Interviewer: An arginine, long and positively charged, stands out on a loop at this site of our target, rhodanese from Methylomonas.

The target sequence is: MKKSIFLALSTLVVSFRLTAGELAEVGAEQLLDMQKNQNALVIDVRTEQEWQASGVIPQSRLLQSFDANGQIDQEAWSSQVEKLKTSPDQPVILVCRSGNRSAKLGKLLAEQKGMNQIYHLSSGIQGWIKSGKPVKPSCATVACN

The starting minibinder is: GYSVEERKAMLREIVDANDLLPIQLFVIMIEVMEGLNEKEETRIFYEIWGYYKKKQAERAAAQ

The two are predicted to dock like this:
Amino acid sequence: MKKSIFLALSTLVVSFRLTAGELAEVGAEQLLDMQKNQNALVIDVRTEQEWQASGVIPQSRLLQSFDANGQIDQEAWSSQVEKLKTSPDQPVILVCRSGNRSAKLGKLLAEQKGMNQIYHLSSGIQGWIKSGKPVKPSCATVACN
Amino acid sequence: GYSVEERKAMLREIVDANDLLPIQLFVIMIEVMEGLNEKEETRIFYEIWGYYKKKQAERAAAQ
Repeated sequence: MKKSIFLALSTLVVSFRLTAGELAEVGAEQLLDMQKNQNALVIDVRTEQEWQASGVIPQSRLLQSFDANGQIDQEAWSSQVEKLKTSPDQPVILVCRSGNRSAKLGKLLAEQKGMNQIYHLSSGIQGWIKSGKPVKPSCATVACN
Repeated sequence: GYSVEERKAMLREIVDANDLLPIQLFVIMIEVMEGLNEKEETRIFYEIWGYYKKKQAERAAAQ
């Protein structure tokens, strides 16, 4: 009689529910709170000329998306966003001039790339400045004047 | 409201008449571009920013 050895290898298959992320809107005060309390990654997706003109939100990362003609390498840009994150669940807050570009890119990240915790500053840097919030220079806007 | 070409002309006149800091120009552009769509705003921004940088270089060279 052959003894059957039952090797009960409990492979813990953790079923991750990949929820297609939703893009959410935030205001300036919520952005500040998320930076402080959730280590949110704030990404300014505008062009260098725009950064030079207006300055940038303090502690934001600068990662150009659309060029002046409205063209973008979506795969390269989204790959760079992933490389900037410090953890999979780190909130990402996209910033552009008025909110339009950041909405499109937020939908790309959340809906097409399946990223969670994707937000955008709904009124852009314009709303930030109009509400009296501070900007810091990208080198040429303040340090050079 | 004003057309895209009228807004560009207004901004050029402001740049010609004033020695603006970059942030001052940006705030003025927000006001003048109010009501335009993003494509129109982007075109005006790059044309006026280019004009402004050229004007600033001319001012620096005149000293």

How do they meet?

Designer: The binder's second and third helices lie against the target, touching that arginine, Arg97, and helical patches around Ala53 and Ile129. All structures and binding effects here are inferred by computation, not observed.

Interviewer: What does Phe26Tyr/Ile30Asn do to the starting binder?

Designer: It is computed to be strongly favorable and becomes the running best. Both positions lie in helix 2. Tyr26 keeps the old ring's packing against target Ala53, Ser54 and Ile129, though not Ile125 in this model. Asn30 rests on target Gln126 as isoleucine does, and its amide adds a hydrogen bond. This mutant cannot apportion the credit.

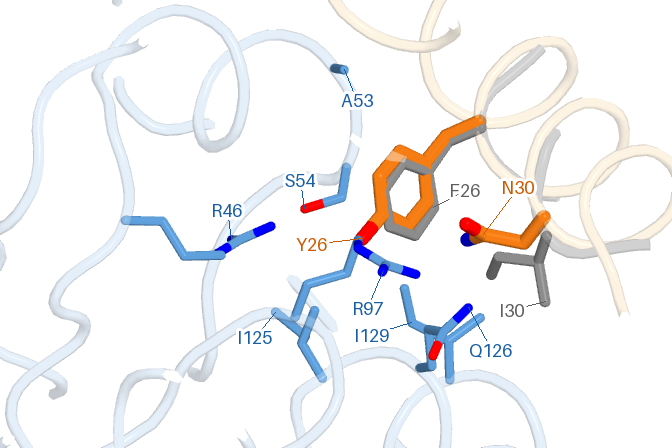
Phe26Tyr/Ile30Asn, with old side chains gray, new ones orange, and target residues, including Ala53, Gln126 and Ile129, blue. Dashes in these pictures mark polar contacts in a single prediction; the text follows the consensus of the predictions, so the two can differ.

Interviewer: And Pro22Ala, in the same helix?

Designer: That is computed to be unfavorable, so proline stays. Either residue touches target Ala53, but hydrogen bonds shift elsewhere: the binder loses those to target Ala53, Gln126 and Asn100 and gains others to Arg46 and Arg97. Proline's rigid ring may help set how the helix sits.

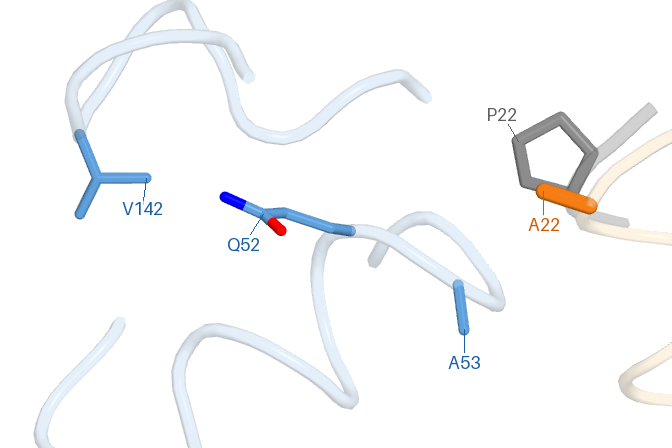
Pro22Ala beside target Gln52 and Ala53.

Interviewer: What about Thr42Asp, in helix 3?

Designer: The change is computed to be highly favorable and is carried forward. In the running best, threonine only grazes target Ala68. Aspartate forms a salt bridge with target Arg97, and that pairing of opposite charges plausibly explains the gain.

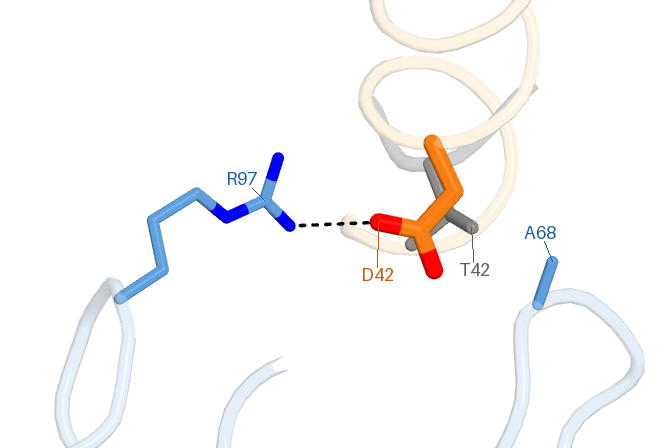
Thr42Asp with target Ala68 and Arg97.

Interviewer: How does Pro22Ala/Asn30Ile fare?

Designer: It is computed to be strongly unfavorable and is dropped. Ala22 still meets target Ala53, while Ile30 lies against target Gln126 and Lys130 without asparagine's hydrogen bond. Binder Tyr26 and Phe45 also lose touch with target Ile125 and Gln49, respectively, suggesting a wider loosening.

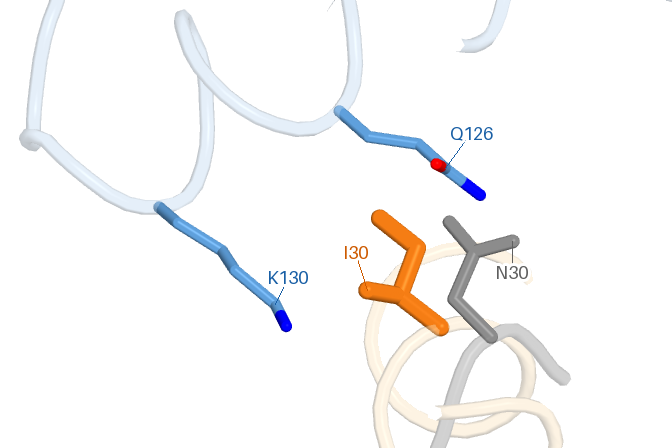
The Asn30Ile mutation of this pair, near target Gln126 and Lys130.

Interviewer: What happens with Ala9Glu?

Designer: The effect is computed to be about neutral, and alanine stays. This helix 1 position makes no lasting contact with the target in either form.

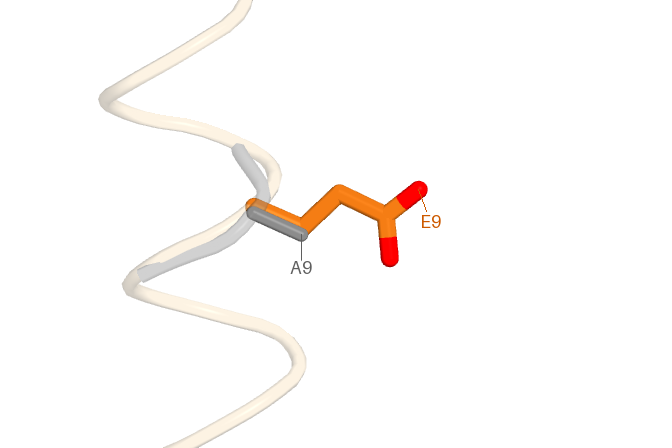
Ala9Glu, with no target residue near enough to draw.

Interviewer: And Tyr46His, in helix 3?

Designer: This mutant is computed to be very unfavorable. Tyrosine hydrogen-bonds to target Thr47 and nestles against Gln49 and Ala68. Histidine trades all that for a hydrogen bond to Gln49, perhaps because its smaller ring cannot span the same space. Tyrosine remains.

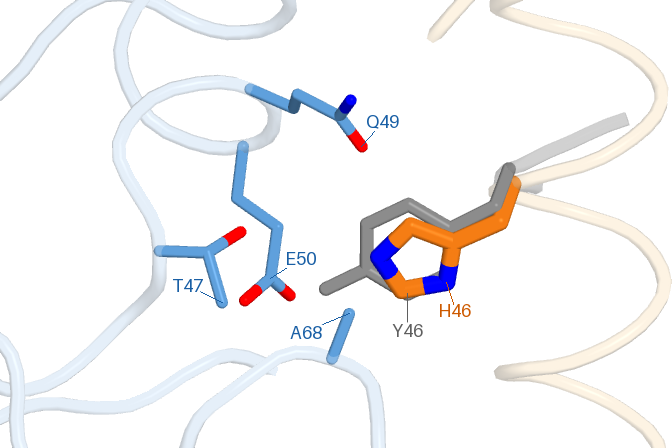
Tyr46His among target Thr47, Gln49, Glu50 and Ala68.

Interviewer: Next door, what does Phe45Tyr do?

Designer: It is computed to be strongly unfavorable, so phenylalanine is kept. That ring lies across target Gln49, Glu50 and Ala53. There may be no room for an added hydroxyl, but the mutant cannot be placed reliably on the target, so this is conjecture.

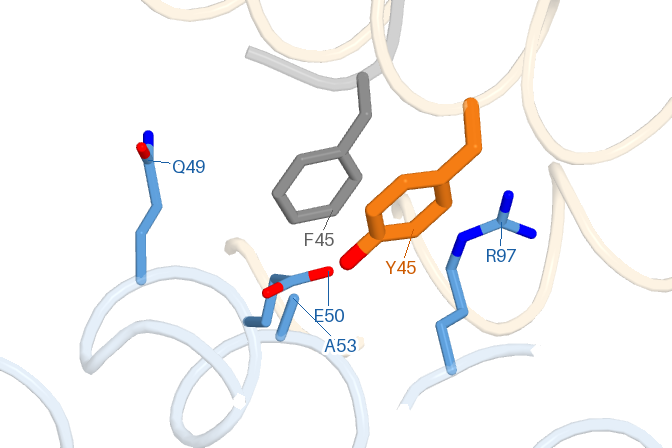
Phe45Tyr with target Gln49, Glu50, Ala53 and Arg97.

Interviewer: What about the reversal Tyr26Phe?

Designer: Going back is computed to be unfavorable, and Tyr26 stays. Phenylalanine retains the packing on target Ala53, Ser54, Ile125 and Ile129 and adds Arg97, while binder Glu38 loses its hydrogen bond to target Asn100. The hydroxyl seems useful in this background, though the ring's own contacts do not show why.

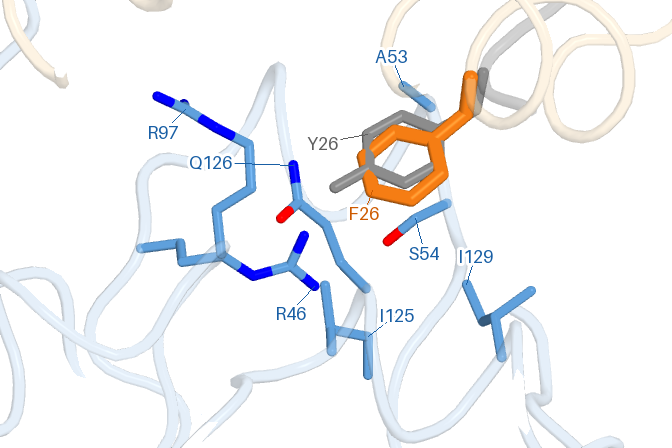
Tyr26Phe amid target Ala53, Ser54, Arg97, Ile125 and Ile129.

Interviewer: How does Glu5Asp/Ile23Tyr compare?

Designer: The pair is computed to be unfavorable and is set aside. Position 5, in helix 1, has no stable contact either way. In helix 2, Ile23 touches target Ser54 and shares a backbone hydrogen bond with Ala53. Tyrosine keeps Ser54 and reaches target Ile129 and Val135, but the backbone bond goes, as does binder Tyr26's contact with Ile125. The extra bulk may displace the helix.

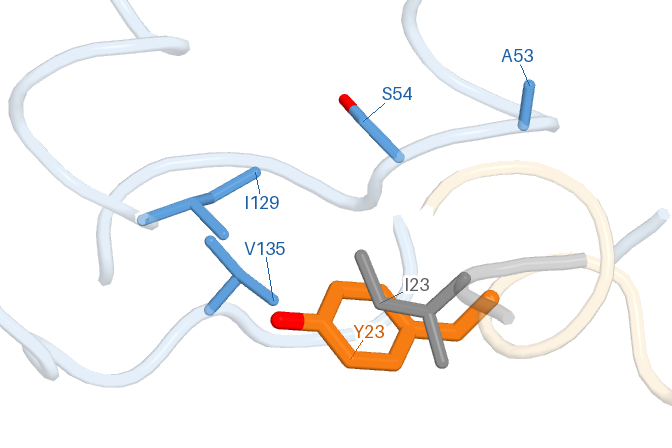
Ile23Tyr near target Ala53, Ser54, Ile129 and Val135.

Interviewer: And Met33Asp/Glu41Gln?

Designer: Together they are computed to be favorable, giving a new running best. Met33, in helix 2, has no steady partner, whereas aspartate forms a salt bridge with target Arg97. In helix 3, Gln41 gives up glutamate's salt bridge to that arginine but still leans on it. The negative charge may be better placed at 33, although neither mutation is tested alone.

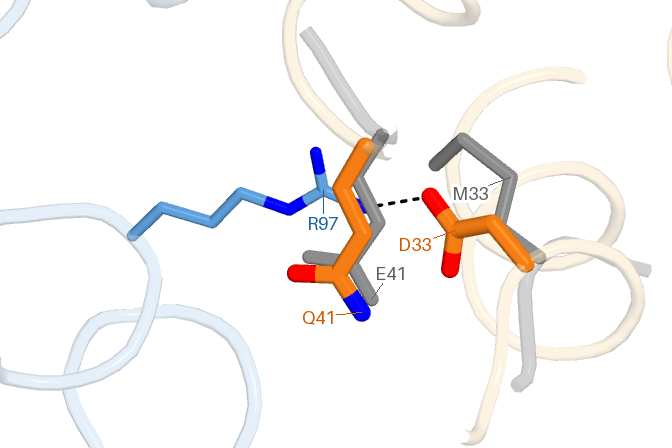
Met33Asp/Glu41Gln around target Arg97.

Interviewer: What comes of Tyr46Met?

Designer: It is computed to be highly unfavorable and is not kept. Methionine only brushes target Ala68, losing tyrosine's hydrogen bond to Thr47 and its packing on Gln49. A flexible, nonpolar chain seems a poor substitute for a ring tipped with a hydroxyl.

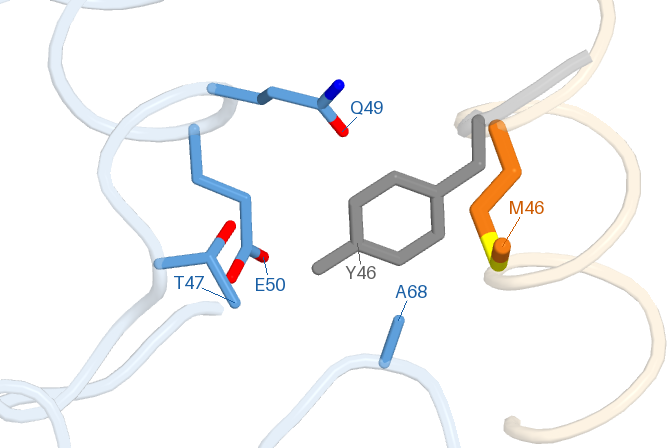
Tyr46Met beside target Thr47, Gln49 and Ala68.

Interviewer: What about Tyr26Phe/Asn30Met?

Designer: This combination is computed to be roughly neutral, so the running best stands. The ring at 26 keeps its partners. Met30 exchanges asparagine's hydrogen bonds, now to target Arg97 and Gln126, for broader packing across Gln126, Ile129 and Lys130, while binder Gln41 parts from Arg97. The new packing may offset the losses.

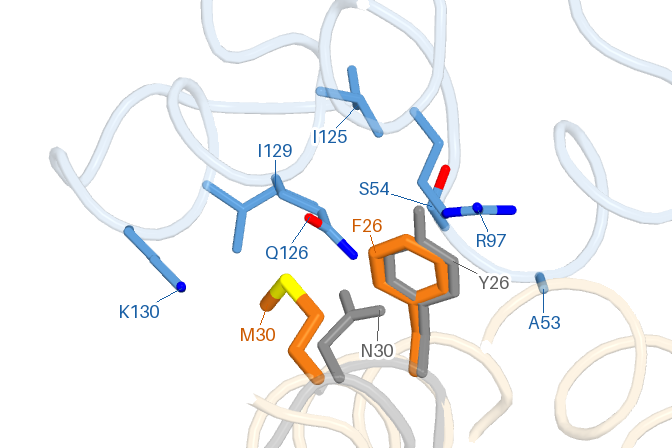
Tyr26Phe/Asn30Met with target residues including Ala53, Gln126, Ile129 and Lys130.

Interviewer: And Tyr26Lys/Glu38Asp?

Designer: That is computed to be strongly unfavorable and is discarded. Tyr26 covers a partly hydrophobic patch, and Glu38, in helix 3, hydrogen-bonds to target Asn100. Lysine may suit the patch poorly, and aspartate may be too short, but the mutant's position is too uncertain to tell.

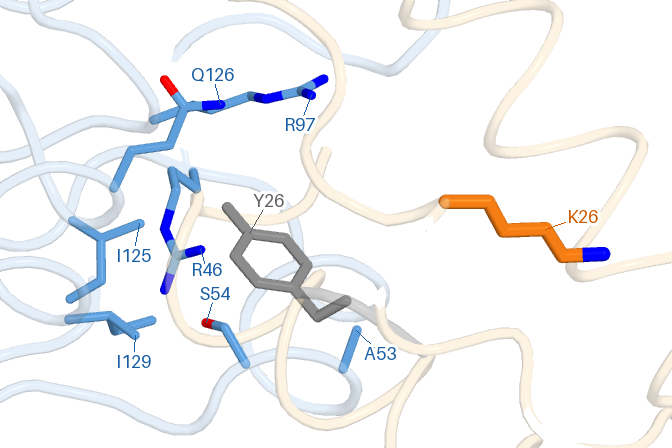
Tyr26Lys, laid onto the earlier design's pose, near target Ala53, Ser54, Ile125 and Ile129.

Interviewer: What does Asn30Ile do alone?

Designer: It is computed to be about neutral, and asparagine stays. Isoleucine loses the hydrogen bonds to target Arg97 and Gln126 but sits against Gln126 and Lys130, so those bonds appear replaceable here. This casts suspicion on Pro22Ala in the earlier pairing, though the background has changed since.

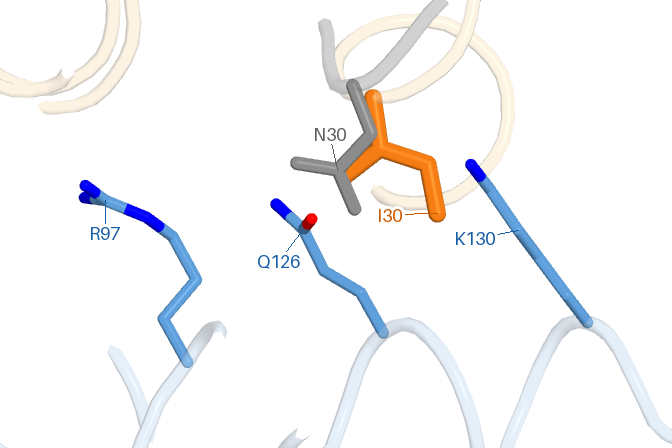
Asn30Ile beside target Arg97, Gln126 and Lys130.

Interviewer: How does Glu38Tyr/Gln41Met turn out?

Designer: The result is computed to be very unfavorable, and neither mutation is adopted. Glu38 bonds to target Asn100 and Gln41 touches Arg97, while the mutant has no dependable docking arrangement. More hydrophobic side chains may fit this polar region badly, but their separate effects are unknown.

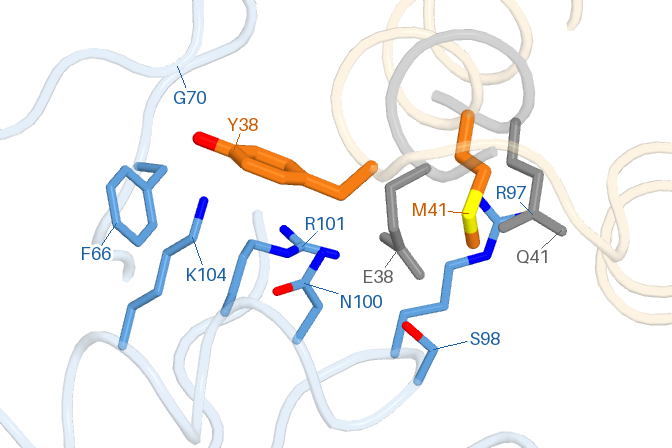
Glu38Tyr/Gln41Met near target Arg97, Ser98, Asn100 and Arg101.

Interviewer: And Phe45Lys/Tyr46Asn?

Designer: It is computed to be strongly unfavorable, so both rings stay. Between them they cover target Thr47, Gln49, Glu50, Ala53 and Ala68. A charged chain and a short amide probably cannot replace that surface, although no trustworthy model of their contacts emerges.

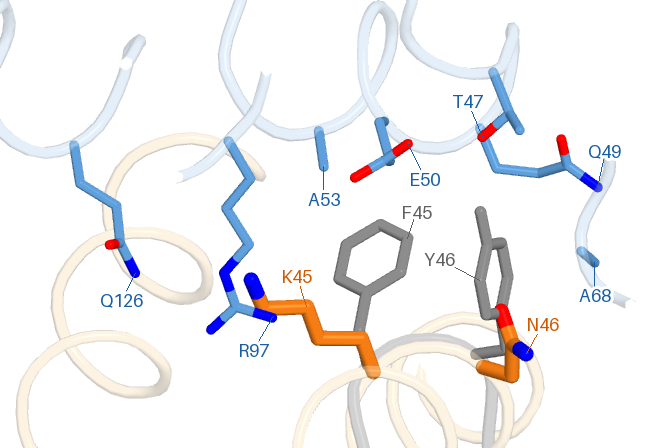
Phe45Lys/Tyr46Asn, laid onto the earlier design's pose, with target Thr47, Gln49, Glu50 and Ala53.

Interviewer: What about Phe45Leu?

Designer: Leucine is computed to be highly unfavorable and is rejected. Phenylalanine's seat on target Gln49, Glu50 and Ala53 gives way to an uncertain placement of the binder. Since tyrosine also fares badly, the position seems to need a flat ring with no polar tip, beyond simple hydrophobicity.

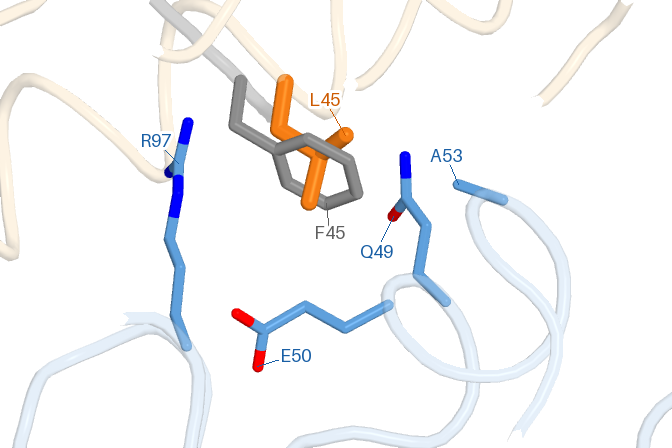
Phe45Leu beside target Gln49, Glu50 and Ala53.

Interviewer: How does Asn30Ile/Lys53Gln fare?

Designer: It is computed to be essentially neutral, leaving the running best unchanged. Ile30 again gives up hydrogen bonds and lies against target Gln126 and Lys130, and binder Tyr26 slips off target Ile125. In helix 3, binder Lys53 has no regular contact, and glutamine merely skims target Gln52.

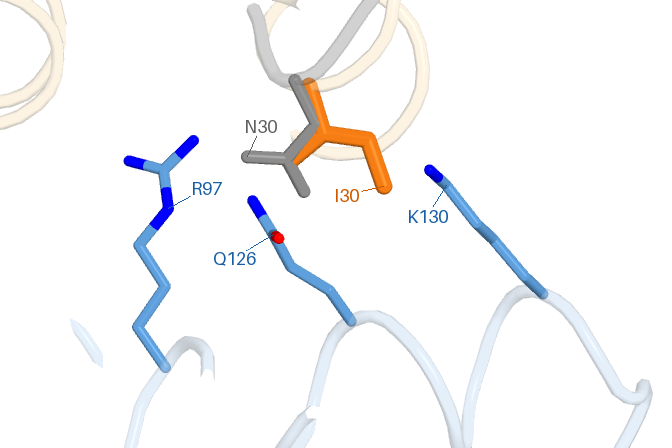
The Asn30Ile mutation of this mutant, with target Arg97, Gln126 and Lys130.

Interviewer: Which design is best overall?

Designer: The one carrying Phe26Tyr/Ile30Asn/Met33Asp/Glu41Gln/Thr42Asp. It is computed to be far more favorable than the start, with a confidently predicted interface.

Its sequence is: GYSVEERKAMLREIVDANDLLPIQLYVIMNEVDEGLNEKEQDRIFYEIWGYYKKKQAERAAAQ

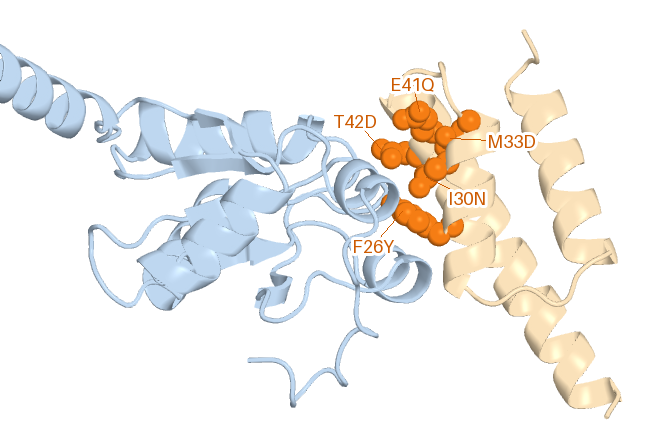
The whole final complex, with the target pale blue, the binder pale orange, and side chains changed from the start as orange spheres.

Interviewer: So what does this target want from a binder?

Designer: The predictions favor an aromatic core: phenylalanine at 45 against target Gln49, Glu50 and Ala53, tyrosine at 46 reaching Thr47, and a ring at 26, preferably tyrosine, over Ile125 and Ile129. Binder Trp49 adjoins this core but is untested. Pro22 and Ile23 appear to seat helix 2 beside target Ala53 and Ser54.

Around that core, they favor acidic and polar partners for target Arg97 and Asn100, namely binder Asp33, Gln41 and Glu38. Asp42 is favored too, although its salt bridge is absent from the final model. Position 30 accepts either hydrogen bonding or hydrophobic packing. The predictions argue against replacing the rings at 45 and 46, even conservatively, and against removing Pro22. Less certainly, because the mutations come in pairs, they discourage bulk at 23, a charge at 26 and hydrophobic residues at 38 and 41.